Student: The target is a PqqD family protein from a Marinimicrobia bacterium: MVDLRTVIPRPLVSHEIGKDGRVILLKPKFNSSFFKKYIMSRMKRPFYRIYLDEIGSAVWMKIDGKKCAATIADELYEEFKEKVEPRYERLWIFLVSMKRGKLVEF

The starting nanobody, numbered sequentially, is: QVQLQESGGGLVQAGGSLRLSCAASGSIISDYPIGWYRQAPGKQREFVAISEDENLYYAGSVKGRFTISRDNAKNTVYLQMNSLEPEDTAVYYCNVFSLTGDYWGQGTQVTVSA

In silico complex, binder last:
């Protein structure tokens, strides 16, 4: 496993806060294209909405392009305790999944 | 919601092998990181192995001895455990961990006797 002190994730998509305080990610239906702006502006719903749970929402709000993943994991532990343990391995899997999904980069 | 059921645990002598199964229902596991954790008495839950897309990750203590695999047709993940040691004695849990949910099975006991 990579050293999480060297991993500094940053967001690639915008989000909304739902009525329950949870994060809703807004992933564009087209990733990259000069036609993205033209096509998506004509669409009724140009985004996929991803409804995060409580833990996923907390992870997202800590991703700021400044904190390293090790710090994010420790902050999650202070909030959720045993629910996020083992925190480094589980956060790493979150980050890898989000990067593959084009939600974050690092 | 995803429901997970582990099976295949039991008593085995050191050096032996077991294969654990985790059957999932309620969602297709091919879309999620899924894997195995274990907890021995008096210890914290520790990572064992996880399958995320094409990537496989193993704890250092089990690398080379344990193999995680999937059967997407059966919506099931497996943990093949070889060269078992008494230190592998624990309750083994299957887990799906995603941005939209964190689901755990009830666990299956593995006991490795000297």
């Amino acid at each position: 496993m990579v050293d999480l002190r060297t991993v500094i994730p940053r967001p690639l998509v915008s989000h909304e806060i739902g009525k329950d305080g949870r994060v809703i990610l807004l992933k564009p239906k087209f990733n990259s294209s000069f036609f993205k702006k033209y096509i998506m502006s004509r669409m009724k719903r140009p985004f996929y909405r991803i409804y995060l749970d409580e833990i996923g929402s907390a992870v997202w709000m800590k991703i700021d392009g400044k904190k390293c993943a090790a710090t994010i994991a420790d902050e999650l532990y202070e909030e959720f305790k045993e629910k996020v343990e083992p925190r480094y391995e589980r956060l790493w899997i979150f980050l890898v999944s989000m990067k593959r999904g084009k939600l974050v980069e690092f | 919601q995803v429901q997970l059921q582990e099976s295949g645990g039991g008593l085995v002598q050191a050096g032996g092998s077991l294969r654990l199964s985790c059957a999932a229902s309620g969602s297709i596991i091919s879309d999620y990181p899924i894997g195995w954790y274990r907890q021995a008495p008096g210890k914290q839950r520790e990572f064992v192995a996880i399958s995320e897309d094409e990537n496989l990750y193993y704890a250092g203590s089990v690398k080379g001895r344990f193999t995680i695999s999937r059967d997407n047709a059966k919506n099931t993940v497996y943990l093949q455990m070889n060269s078992l040691e008494p230190e592998d004695t624990a309750v083994y849990y299957c887990n799906v961990f995603s941005l939209t949910g964190d689901y755990w099975g009830q666990g299956t006991q593995v006991t490795v006797s000297a």

Tutor: Every structure and binding outcome here comes from computation, not from experiment.

Student: What does Y57F/L99P do?

Tutor: It is predicted to diminish binding. In the binder's CDR2, Phe57 rests on target Ile93 as tyrosine did. In CDR3, Pro99 keeps the backbone hydrogen bond to target Asp53 and contact with Phe94, but loses leucine's reach to Leu52 and Met98, which may be the cost.

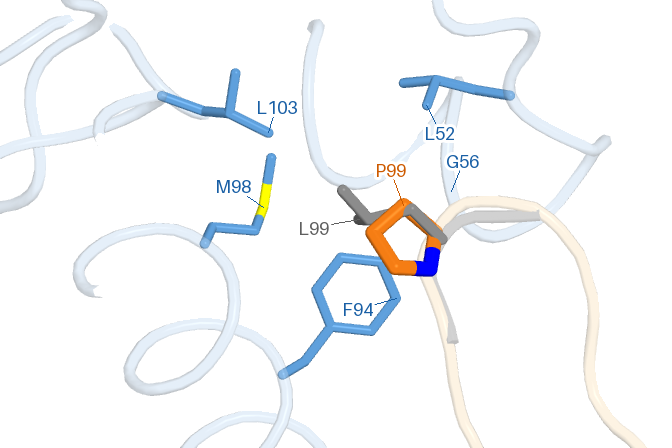
L99P near target Leu52, Phe94 and Met98, with the old side chain gray, the new one orange and target residues blue. Only one of the repeated predictions is pictured each time, with dashes for its possible hydrogen bonds; the description keeps to bonds found in a majority of the models.

Student: Back on the starting design, what about F97L/S98R?

Tutor: Predicted binding diminishes sharply, and no reliable complex emerges. Binder Phe97 lay against target Arg90 and Phe94, while Ser98 only grazed the target. Losing the ring or fitting in a long arginine could be responsible.

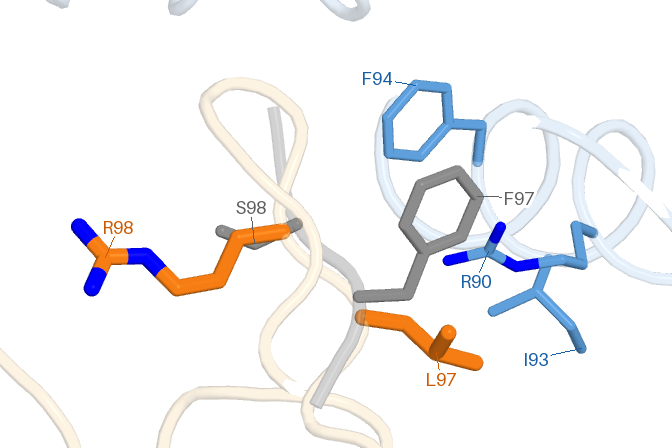
F97L/S98R laid onto the earlier pose, with target Arg90, Ile93 and Phe94.

Student: And E52D/D102Q?

Tutor: These swaps are predicted to diminish binding greatly, leaving the placement uncertain. Binder Glu52 hydrogen-bonded to target Ser97 and paired with Arg100, while binder Asp102 paired with target Arg90. Shortening one acid and neutralizing the other may disturb those salt bridges.

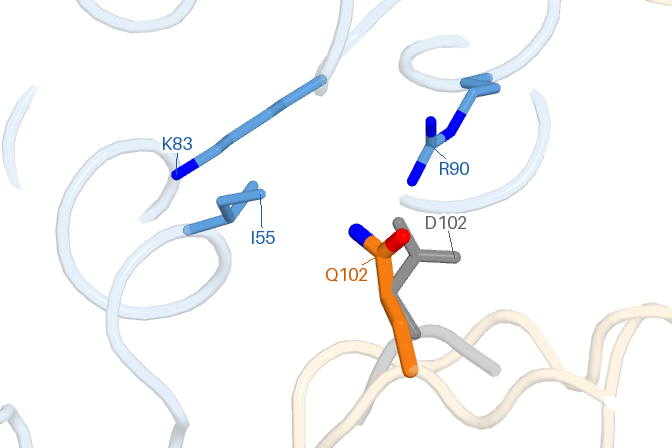
D102Q near target Ile55, Lys83 and Arg90.

Student: How does D53Y/Y57I/N95Y fare?

Tutor: Expect greatly diminished binding, with no settled pose. The binder gives up the charge pairing its Asp53 with target Arg100 and the ring on target Ile93, and adds bulk where its Asn95 brushed target Arg90. Their effects cannot be separated.

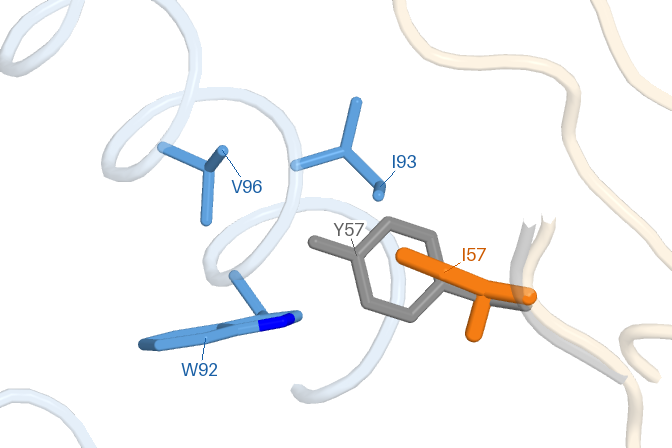
Y57I laid onto the earlier pose, with target Trp92, Ile93 and Val96.

Student: What happens with I34A/E52D/F97W?

Tutor: Binding is predicted to diminish steeply, without a dependable model. Binder Ile34 in CDR1 had no steady target contact but may support the fold. Asp52 shortens the acid facing target Arg100, and Trp97 may crowd target Arg90 and Phe94.

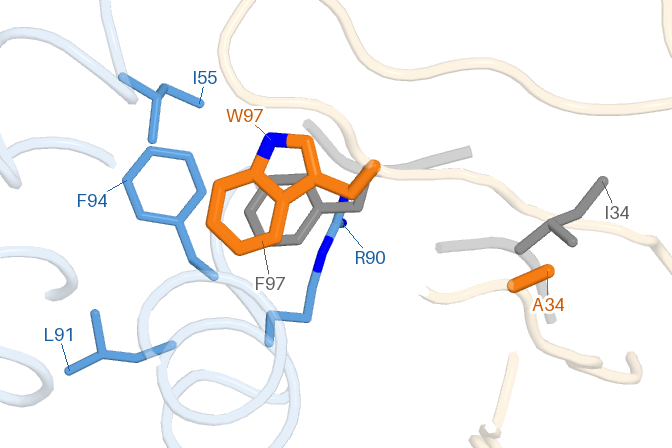
F97W and I34A, with target Arg90, Leu91 and Phe94.

Student: What about Y57V/S98F?

Tutor: The pair is predicted to diminish binding severely, and the pose is unresolved. Valine offers target Ile93 less surface than tyrosine did, while phenylalanine may not fit where serine skimmed target Asp53 and Phe94.

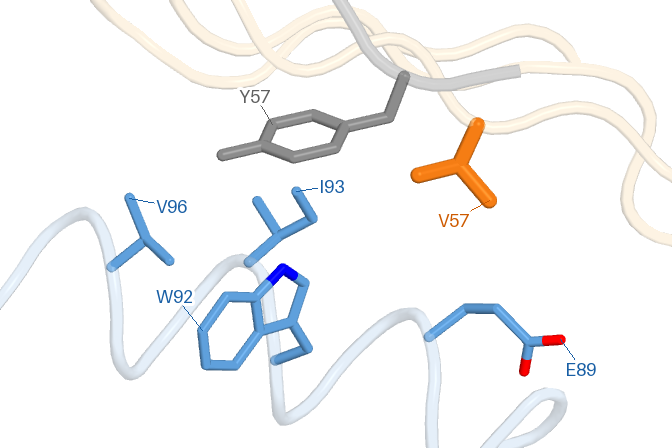
Y57V near target Glu89, Trp92, Ile93 and Val96.

Student: And E52R/F97Y?

Tutor: Modelled binding diminishes greatly, with no trustworthy arrangement. Binder Arg52 puts a positive charge where glutamate paired with target Arg100, so repulsion is plausible. Tyr97 also adds a hydroxyl to the ring that lay against target Phe94.

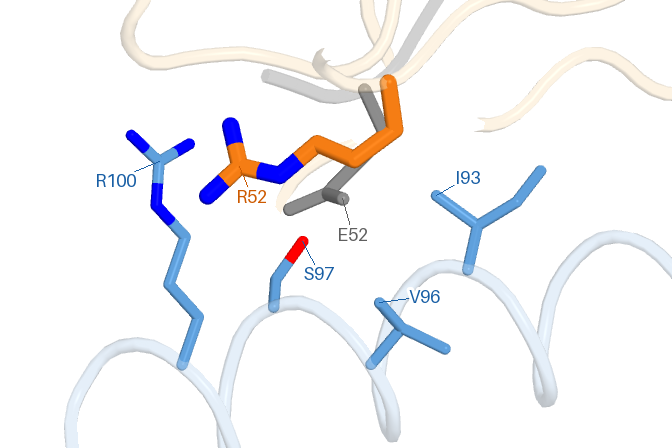
E52R near target Ile93, Ser97 and Arg100.

Student: What does D31N/D53Q do?

Tutor: It is predicted to boost binding and becomes the best design so far. Binder position 31 has no steady contact either way, and Gln53 merely brushes target Arg100, giving up the salt bridge.

The binder's contacts shift elsewhere. Framework Tyr37 leaves target Arg90 and hydrogen-bonds to the Glu85 backbone. Binder Phe47 and Ile50 move from target Glu89 and Ile93, respectively, onto Pro86. This reseating may outweigh the lost charge pair.

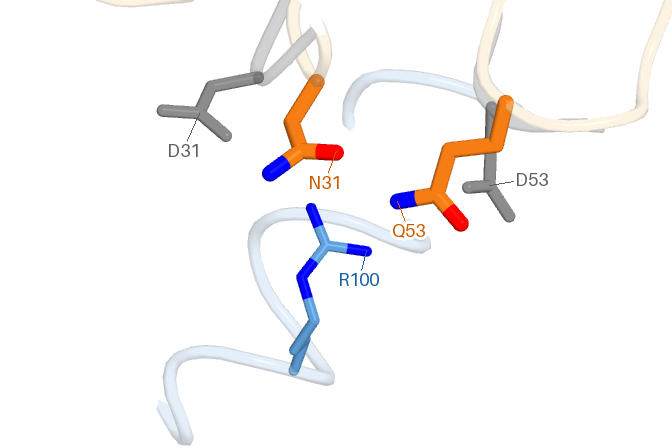
D53Q/D31N near target Arg100, with the old binder laid onto the new pose.

Student: Building on that, what about S98A/G101R?

Tutor: Binding is expected to diminish markedly, and no clear pose remains. Both original CDR3 residues lightly touched target Asp53. Arginine might seem to suit that acid, but the loop may need glycine's flexibility or serine's hydroxyl.

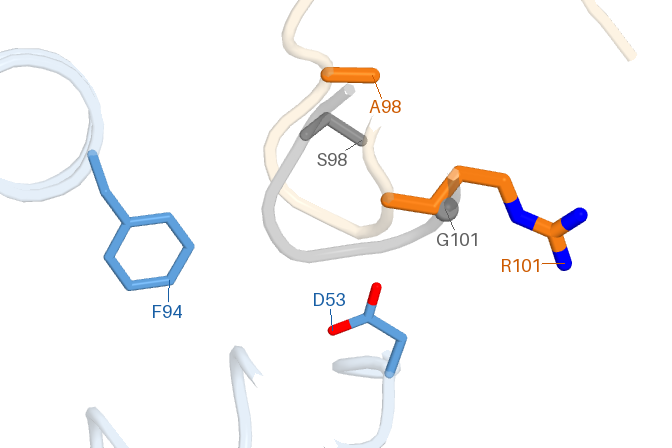
G101R/S98A near target Asp53 and Phe94.

Student: How about L56I/Y57F?

Tutor: This step is predicted to boost binding, so both swaps join the best design so far. Binder position 56 stays without steady contact. Where Tyr57 lay on target Glu89, Phe57 also reaches Met1, Trp92 and Ile93, and binder Ile50 gains target Glu89, Arg90 and Ile93.

A ring without a hydroxyl may suit this largely nonpolar patch. Still, Y57F also appeared in the first step, so accompanying swaps seem to matter.

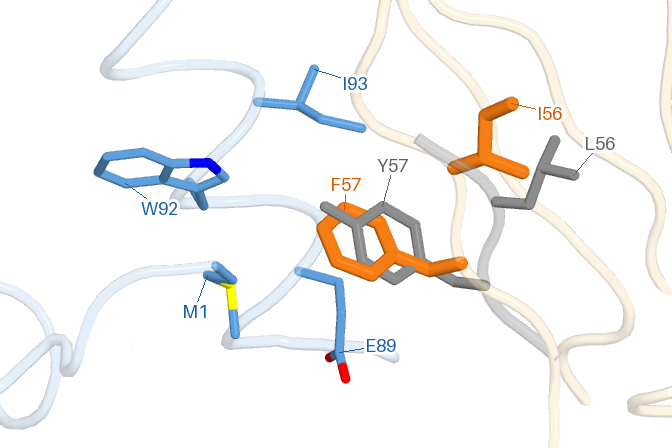
Y57F/L56I with target Met1, Glu89, Trp92 and Ile93.

Student: From there, what does F57K/L99I do?

Tutor: It is predicted to diminish binding drastically, leaving no credible complex. Lysine replaces the ring on that patch with a flexible, charged chain. Isoleucine, branching close to the backbone, may fit poorly where binder Leu99 met target Gly56, Val59, Phe94 and Met98.

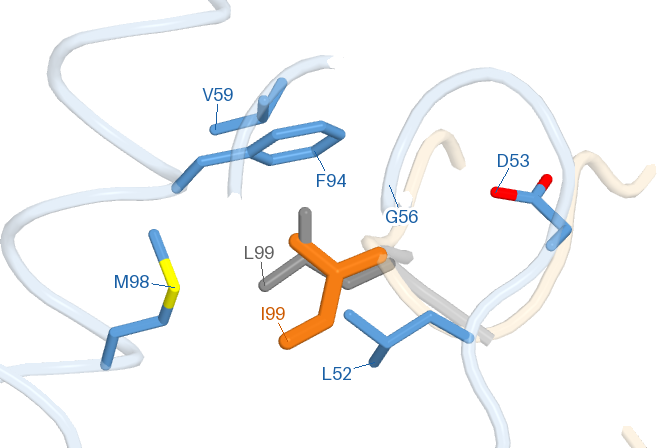
L99I among target Gly56, Val59, Phe94 and Met98.

Student: And E52N/L99P?

Tutor: Computed binding diminishes sharply, with the placement in doubt. Binder Glu52 touched target Ile93 and paired with Arg100, and asparagine lacks its charge. Proline also has less reach than leucine toward target Val59, though either swap could be responsible.

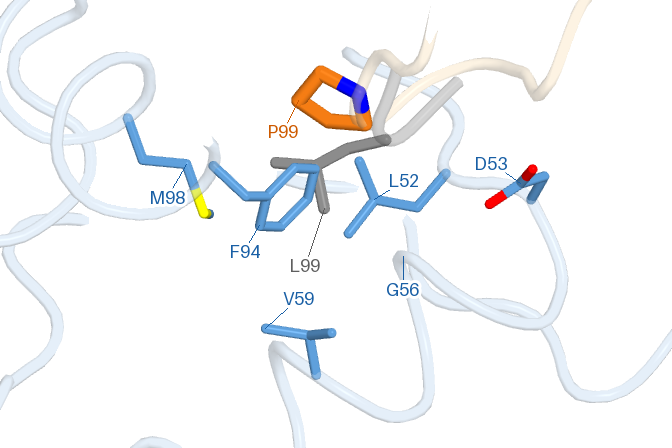
L99P near target Asp53, Val59, Phe94 and Met98.

Student: What about F57L/T100I?

Tutor: The prediction is greatly diminished binding. Binder Leu57 keeps only target Met1, while Ile100 touches target Leu52 as threonine did. Binder Tyr37 loses its hydrogen bond, and Ile50 leaves target Pro86 and Glu89. Gains elsewhere, including binder Asp102 pairing again with target Arg90, apparently cannot compensate.

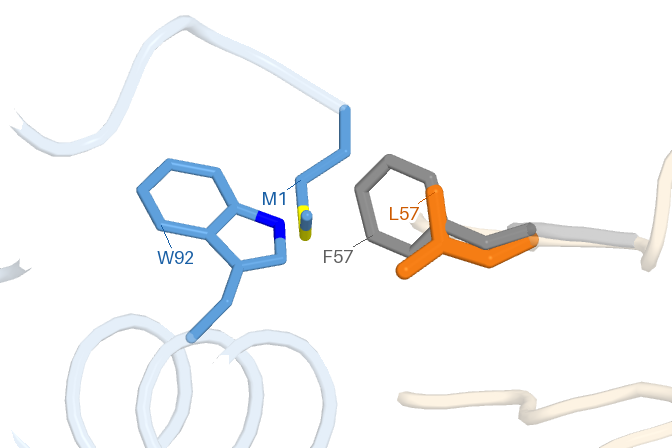
F57L near target Met1 and Trp92, with the old binder laid onto the new pose.

Student: How does N55R/F57V fare?

Tutor: It is predicted to diminish binding. Binder Asn55 hydrogen-bonded to target Trp92, whereas arginine just grazes Met1. Val57 retains only target Glu89, and binder Ile50 loses target Glu89, Arg90 and Ile93. Binder Tyr37 gains a hydrogen bond to target Arg90, but the thinner CDR2 contact probably matters more.

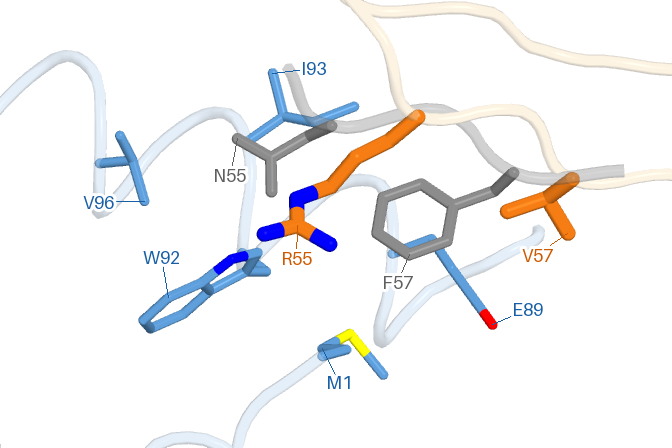
F57V/N55R near target Met1, Glu89, Trp92 and Ile93.

Student: And S51W/F57N/L99I?

Tutor: Together they are predicted to diminish binding heavily, with no convincing pose. Bulky tryptophan replaces a serine that skimmed target Ile93, polar asparagine replaces the ring on target Trp92, and isoleucine reshapes the side chain facing target Phe94. Any of these could upset the fit.

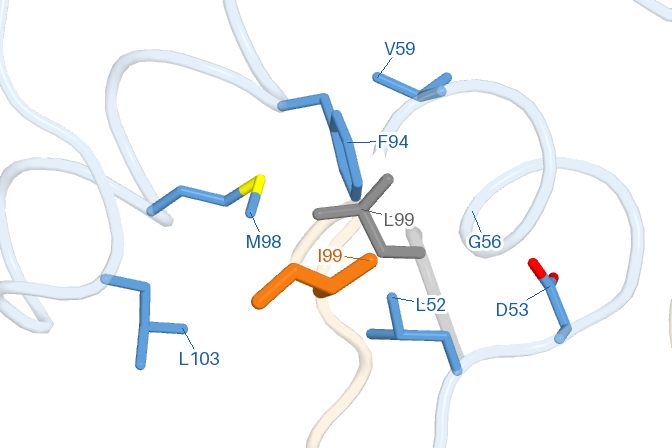
L99I near target Gly56, Val59, Phe94 and Met98.

Student: What does P33G/E52D/L99P do?

Tutor: It is predicted to boost binding, and all three swaps are kept. Binder Gly33 only brushes target Ile93, where proline sat against it. Asp52 keeps target Ile93 but loses the Arg100 salt bridge. Pro99 holds the backbone hydrogen bond to target Asp53 and contact with Phe94 and Met98, but loses Gly56 and Val59.

Binder Asp102 regains its salt bridge with target Arg90, yet the contacts do not fully explain the gain. E52D and L99P both appeared in unfavorable combinations earlier. Perhaps glycine lets the loops accommodate them, but no variant isolates that.

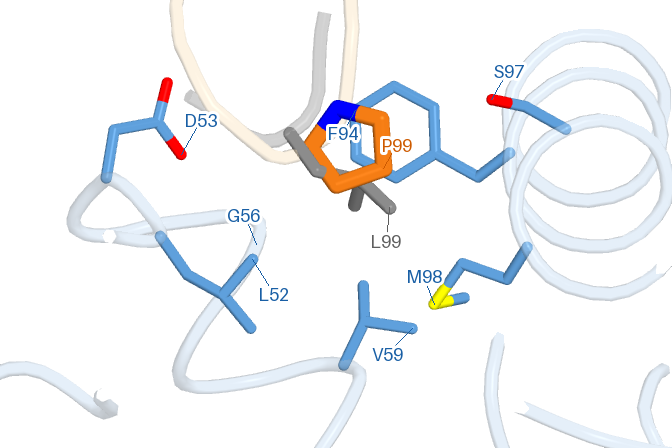
L99P near target Asp53, Phe94 and Met98.

Student: Which design is best overall?

Tutor: That one, predicted to bind far better than the start, with a confidently modelled interface. It carries D31N/P33G/E52D/D53Q/L56I/Y57F/L99P: QVQLQESGGGLVQAGGSLRLSCAASGSIISNYGIGWYRQAPGKQREFVAISDQENIFYAGSVKGRFTISRDNAKNTVYLQMNSLEPEDTAVYYCNVFSPTGDYWGQGTQVTVSA

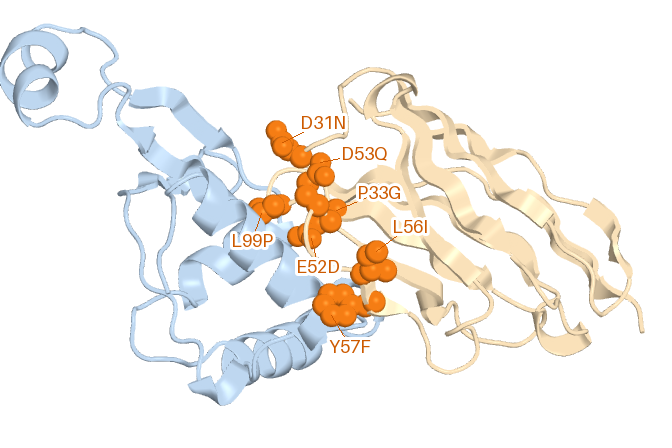
The final complex, with the target pale blue, the binder pale orange and changed side chains as orange spheres.

Student: What does this target want from a binder?

Tutor: The predictions favor nonpolar cover along the target helix bearing Glu89, Arg90, Trp92, Ile93, Phe94 and Met98. On the binder, that means phenylalanine at 57 and 97, isoleucine at 50, and leucine or, in the right combination, proline at 99, with Phe47 on the target's nearby Pro86.

Polar contacts complete the site: binder Tyr37 with the target's Glu85 backbone, binder Asn55 with target Trp92, binder Asp102 with target Arg90, and the binder's backbone at 99 and 101 with target Asp53. Salt bridges to target Arg100 appear dispensable.

The predictions disfavor nonaromatic residues at binder position 57, replacing Phe97, bulk at 98 or 101, and losing the acid at 52. Since the swaps always came in groups, these cautions are inferences from combinations.